# Nanobody edits against a Planctomycetia ferredoxin

Target, ferredoxin from Planctomycetia: MTAEWKYAIRLSDIPESGIAECVIDGRIVALFTVENTIQAVDGICPHQGGSLANGSLHGCVIRCPWHGWEYDIHTGQHQSIPSVCIETFGTRIVNGCVEVKLS

Starting nanobody (numbered sequentially along the chain): QVQLQESGGGLVQAGGSLRLSCAASGSISSFDTMGWYRQAPGKQRELLASIYKETLTSYADSVKDRFTISRDNAKNTVYLQINSLKPEDTAVYYCNSERIDRRGDVYNYWGQGTQVTVSS

Folding the sequences together gives this model.
């Protein structure tokens, strides 16, 4: 069985900021609307657990609000530390909703 | 009832391009999401691209660097530009539209499909 698409959020419920936090199967996922697409990443900064959805987005780079660690939202790559990467997830728009493909 | 009609399919050599069109019998401005799917023989129908309202898009990973969805509300038409075609892109391509009512119920409308065949 391939990884399943899971409900994340209704499109009408995405904040004007384009940033949302969702809980999907017990996992916290951050959604970012950028360049007319939606990107999904692990919502928890691996440094000390700050919420990335509460951070600041500049272009395709999300900055954690606690200690300022920064990640590319397309790749998950930490912008300064090559060994640090957050998980990214596929997204799709169907049935008025954003769905996320975990794993 | 809204009717959707796809066109622009055909036979093309690998590496080629096609532009698929989906004409609607009514105004597409009343639809929330328009999308393109495909179905190859023996496979389930696969979502390729969606466009929500006029700008927000999503693409399947298998096609996101090669396919582009767009919509023209004045012409009641949705397009799928399909580039760098591979034999595995051979399928019937379907246009879909979604209308979401005030209660949140989703109504789906489908075209009859257009065949795309990619030769090696």
């Amino acid at each position: 069985m391939t990884a399943e698409w899971k409900y994340a959020i209704r499109l009408s419920d995405i904040p004007e900021s384009g940033i949302a936090e969702c809980v999907i199967d017990g996992r916290i996922v951050a959604l970012f609307t950028v360049e007319n697409t939606i990107q999904a990443v692990d919502g928890i900064c691996p440094h000390q657990g700050g919420s990335l959805a509460n951070g600041s987005l500049h272009g395709c780079v999300i900055r954690c609000p606690w200690h300022g660690w920064e990640y590319d939202i397309h790749t998950g790559q930490h912008q300064s530390i090559p060994s640090v990467c957050i998980e990214t997830f596929g997204t799709r728009i169907v049935n008025g909703c954003v769905e996320v493909k975990l794993s | 009832q809204v009717q959707l009609q796809e066109s622009g399919g055909g036979l093309v050599q690998a590496g080629g391009s096609l532009r698929l069109s989906c004409a609607a019998s009514g105004s597409i401005s009343s639809f929330d999401t328009m999308g393109w799917y495909r179905q190859a023989p023996g496979k389930q129908r696969e979502l390729l691209a969606s466009i929500y309202k006029e700008t927000l898009t999503s693409y399947a990973d298998s096609v996101k660097d090669r396919f582009t969805i767009s919509r023209d509300n004045a012409k009641n038409t949705v397009y799928l530009q399909i580039n760098s075609l591979k034999p595995e892109d051979t399928a019937v391509y379907y246009c879909n539209s979604e209308r979401i009512d005030r209660r949140g119920d989703v109504y789906n409308y489908w075209g009859q499909g257009t065949q795309v065949t990619v030769s090696s």

All structures and effects here are computed, not measured: each effect comes from comparing the predicted interfaces of two designs.

1. The mutant Y52M/L56Q, with both edits in CDR2, is predicted to impair binding severely. In the starting design, Y52 rests against target L11 and I93, and L56 against target N36, T37, I38 and I93. The mutant has no reliable placement, perhaps because losing a ring and adding an amide weakens the cover over these largely nonpolar residues. The starting design remains the incumbent.

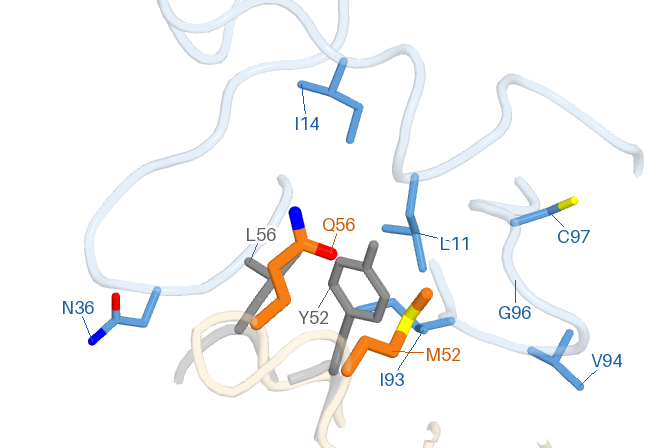
L56Q and Y52M laid onto the earlier pose near target L11, N36 and I93, with old side chains gray, new ones orange and target residues blue. Each close-up shows one of several predicted models, with close polar atoms joined by dashes; some don't hold up in repeat predictions, and the text doesn't count them.

2. Y52L in CDR2, with G104T and V106I in CDR3, underperforms by a wide margin in silico and is discarded. In the incumbent, G104 only grazes target R10 and V106 lies against target N95. The mutant finds no dependable pose. Leucine may not replace the tyrosine ring at target L11 and I93, though either CDR3 edit could also be responsible.

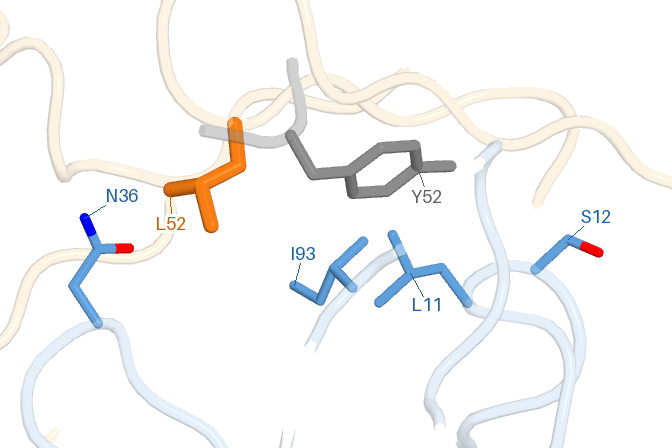
Y52L with target L11, S12, N36 and I93.

3. T57H in CDR2 and E98G in CDR3 are together predicted to improve binding. H57 preserves the hydrogen bonds to the backbone of target N36 and adds contact with target N36 and T37. G98 gives up a bond to the target N95 backbone, but binder T33 now touches N95 and bonds to the target G96 backbone, while Y52 also reaches G96. Removing the glutamate may let this loop approach more closely. Both edits pass into the new incumbent.

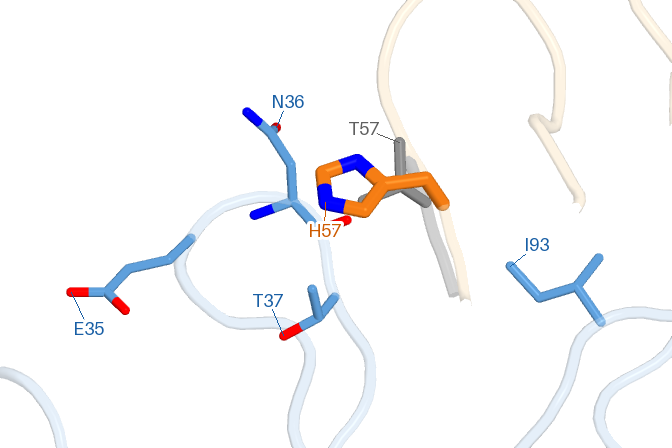
T57H beside target E35, N36, T37 and I93.

4. The CDR1 pair S30R/T33V is predicted to be tolerated, without gain, and is not kept. Binder position 30 has no lasting target contact either way. Valine lacks the threonine hydroxyl, and V33 trades target N95 and G96 for nonpolar contact with I93. Binder Y52 loses target G96, I100 gains it, and N108 bonds to target N95, so gains and losses appear to cancel.

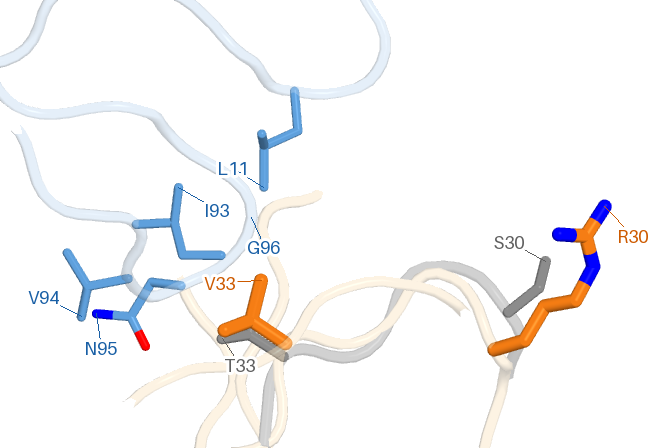
T33V and S30R, with target I93, N95 and G96.

5. S50V/S58L, in CDR2, is predicted to destabilize the complex greatly, and the incumbent stands. Both serines touch target I93 and hydrogen-bond to its backbone, and S58 also meets target R92. The mutant cannot be docked with confidence, plausibly because nonpolar side chains leave the exposed edge of this target strand without bonding partners.

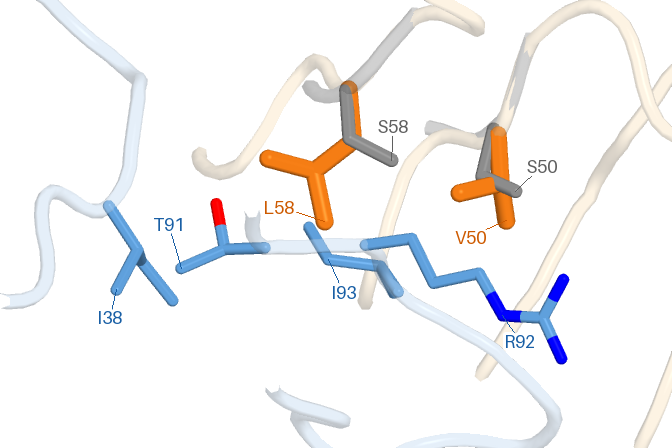
S58L and S50V laid onto the earlier pose near target R92 and I93.

6. With T33F in CDR1 and G104Q in CDR3, the nanobody is predicted to bind far more weakly, and both edits are dropped. Binder T33 sits against target N95 and bonds to the G96 backbone, whereas G104 is peripheral. No credible pose remains. A phenyl ring may be too large where threonine and valine fit, although losing glycine flexibility could also matter.

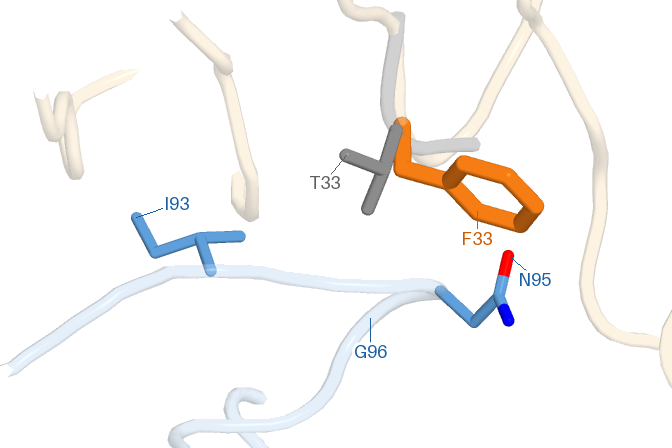
T33F laid onto the earlier pose near target I93, N95 and G96.

7. L56F in CDR2 with R99K in CDR3 performs about as well as the incumbent in silico and is not adopted. F56 keeps the leucine's contacts with target L11, N36, T37 and I38, exchanging I93 for target T33, while binder H57 loses one bond to N36. K99, like the arginine, only brushes target N95. Position 56 appears to have room for a larger hydrophobic group.

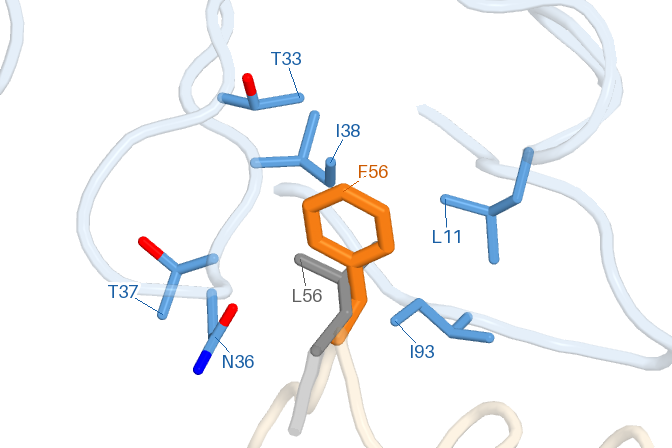
L56F among target L11, T33, N36, T37, I38 and I93.

8. The pair L56V (CDR2) and G98D (CDR3) is predicted to be highly damaging and is rejected. The mutant's placement is uncertain. Valine may be too short to span the leucine's patch from target L11 to I38, and aspartate introduces a charge where glycine hardly met target N95.

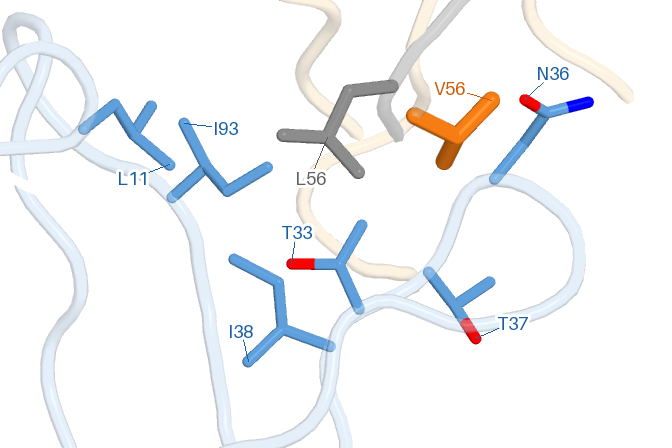
L56V laid onto the earlier pose near target L11, I38 and I93.

9. F31Y, Y52R and V106R, one in each CDR, underperform badly in silico and are not retained. The nanobody adopts a different pose, and position 31 loses its faint contact with target S12. R52 leaves target L11 and G96 for a salt bridge with E16. R106 moves from near target N95 to contact target S17 and bond with target T33 and L57. These new polar contacts apparently do not compensate for the original interface.

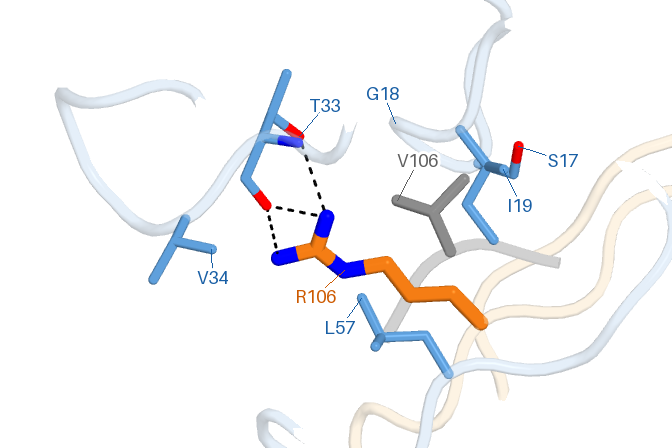
V106R near target S17, T33 and L57, with the old binder laid onto the new pose.

10. The CDR2 mutant S50N/Y52G/L56Y is predicted to impair binding sharply and is set aside. It yields no trustworthy pose. Glycine removes the side chain that meets target L11 and G96, tyrosine brings a hydroxyl into the leucine's patch, and asparagine lengthens the residue bonded to target I93. Their separate effects are unresolved.

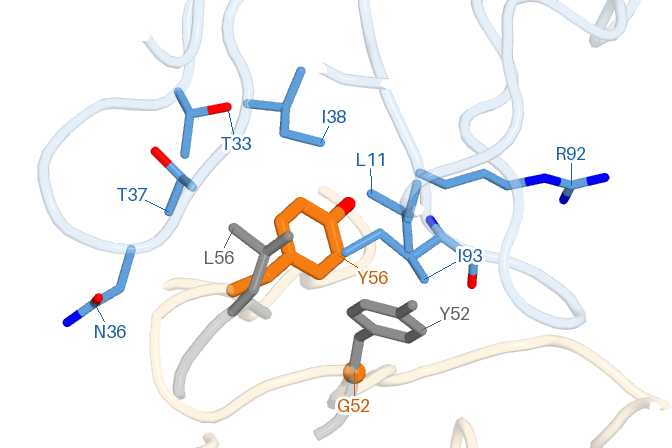
L56Y and Y52G laid onto the earlier pose near target L11, I38 and I93.

11. T55F in CDR2, combined with R103K and N108P in CDR3, is predicted to bind much more weakly, so the incumbent is unchanged. T55 hydrogen-bonds to target N36, while R103 and N108 only skim target R10 and N95, respectively. No convincing complex forms. Phenylalanine cannot supply a side-chain hydrogen bond, and proline may distort CDR3.

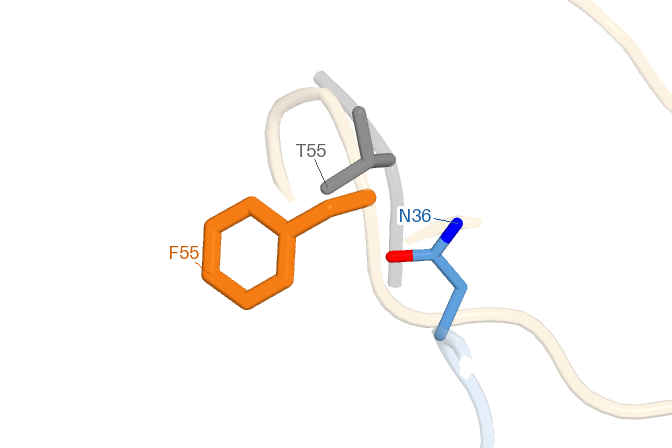
T55F beside target N36.

12. S30N in CDR1 with the CDR2 reversion H57T leaves predicted binding essentially unchanged, and neither is kept. Position 30 still makes no consistent target contact. T57 loses the histidine's extra contacts with target N36 and T37 but retains the backbone-to-backbone bond with N36, which suggests that the main chain matters most here.

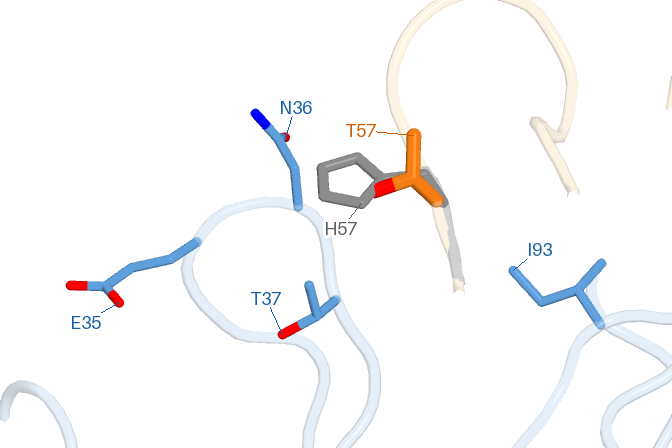
H57T with target E35, N36, T37 and I93.

13. Combining T33R in CDR1 with D101Y in CDR3 is predicted to be very damaging, and the mutant is discarded. The pose changes: R33 abandons target N95 and G96, lying against target I44 and G49 and bonding to G49 and S51. Y101 loses the backbone bond that D101 made to target R10. Arginine may be too long for the original site.

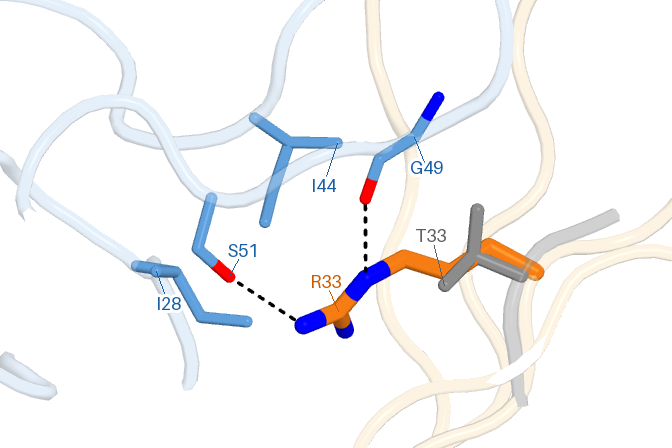
T33R near target I44, G49 and S51, with the old binder laid onto the new pose.

14. H57T in CDR2, now with I100V in CDR3, is predicted to be neutral and does not replace the incumbent. T57 again holds the main-chain bond to target N36. The shorter V100 touches target N95 instead of C97, and binder D101 loses its bond to target R10, which therefore seems dispensable.

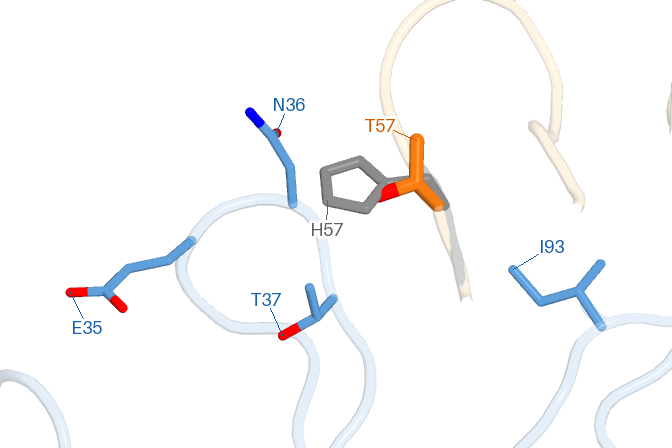
H57T next to target N36 and T37.

15. L56S in CDR2, with R99L and I100Q in CDR3, is predicted to destabilize the complex severely and is dropped. The pose becomes unreliable. Serine would leave most of the patch around target L11, I38 and I93 uncovered, and glutamine replaces a nonpolar contact with target C97. R99 had little contact to lose.

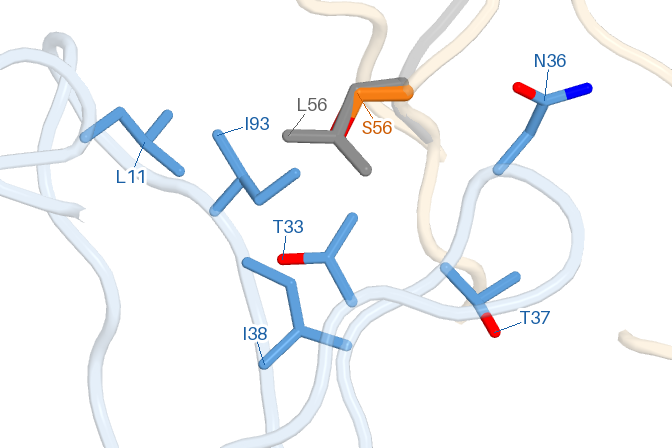
L56S laid onto the earlier pose near target L11, I38 and I93.

16. The mutant carrying Y52W and L56D in CDR2 and N108R in CDR3 strongly underperforms in silico and is rejected. It has no well-defined placement. Burying aspartate against target I38 and I93 would probably be costly, and the larger tryptophan and arginine may crowd target L11 and N95, respectively.

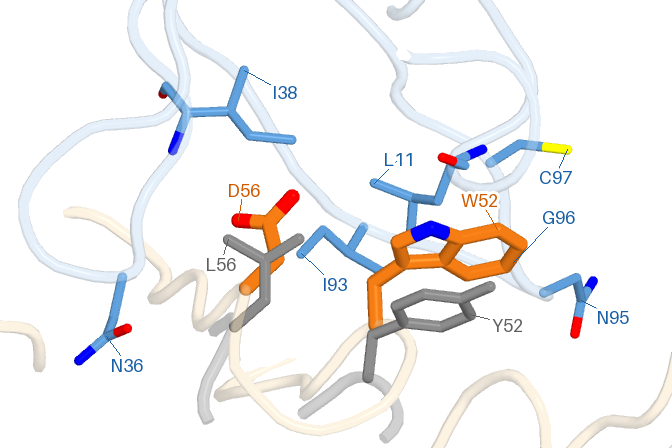
L56D and Y52W laid onto the earlier pose near target L11, I38 and I93.

17. S30R, S50N and the reversion G98E, one per CDR, are together predicted to stabilize the complex. R30 makes no persistent target contact. N50 maintains the serine's contact and backbone bond with target I93, and E98 bonds to the backbones of both target N95 and G96. Framework residue L47 gains target V94, while binder T33 releases N95 and G96 and Y52 releases G96. Glutamate may now hold this loop better than threonine did, but no edit is isolated. All three enter the incumbent.

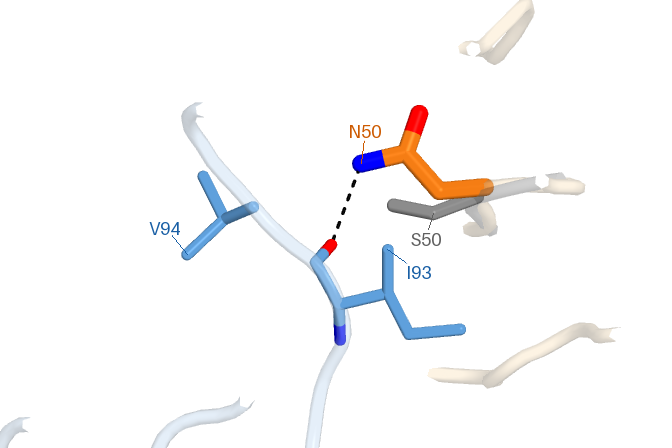
S50N beside target I93 and V94.

18. With T33V in CDR1 and N108H in CDR3, the nanobody is predicted to bind more tightly, and both edits are kept. Binder T33 had only faint contact with target L11 and I93, whereas V33 settles against I93. H108 turns a marginal contact with target N95 into a hydrogen bond, and E98 now also rests against N95. T33V brought no gain in mutant 4, so the benefit may come from H108, or from E98 having taken over the bond to G96.

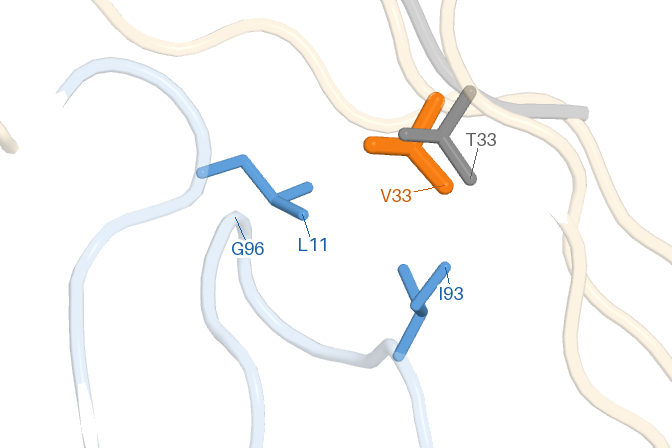
T33V with target L11, I93 and G96.

Mutant 18 is the best design overall. It carries S30R, T33V, S50N, T57H and N108H, has a confidently modelled interface, and far outperforms the starting nanobody in silico.

Final sequence: QVQLQESGGGLVQAGGSLRLSCAASGSISRFDVMGWYRQAPGKQRELLANIYKETLHSYADSVKDRFTISRDNAKNTVYLQINSLKPEDTAVYYCNSERIDRRGDVYHYWGQGTQVTVSS

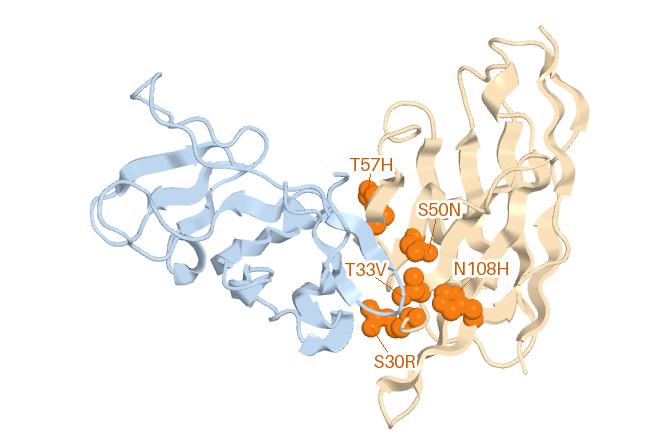
The final complex, with the target pale blue, the binder pale orange and side chains that differ from the start as orange spheres.

The predictions favor a binder that combines hydrophobic cover of target L11, I38 and I93 with hydrogen bonds to the nearby backbone. CDR2 carries most of this interface. It does best with tyrosine at 52, leucine or phenylalanine at 56, and small polar residues at 50 and 58 to bond with the target I93 backbone. Target N36 is held by binder T55 and by the main chain at 57, where histidine and threonine both serve. Around this core, the favored combination has a compact valine at binder position 33 and framework L47 against target I93 and V94, respectively, with E98 and H108 bonding to the target N95–G96 loop.

The predictions disfavor replacing Y52, placing short or polar residues at 56, removing the hydrogen-bonding groups at 50, 55 and 58, and adding bulk at 33. Each of these changes was tested only alongside other edits, so these cautions are inferences from combinations.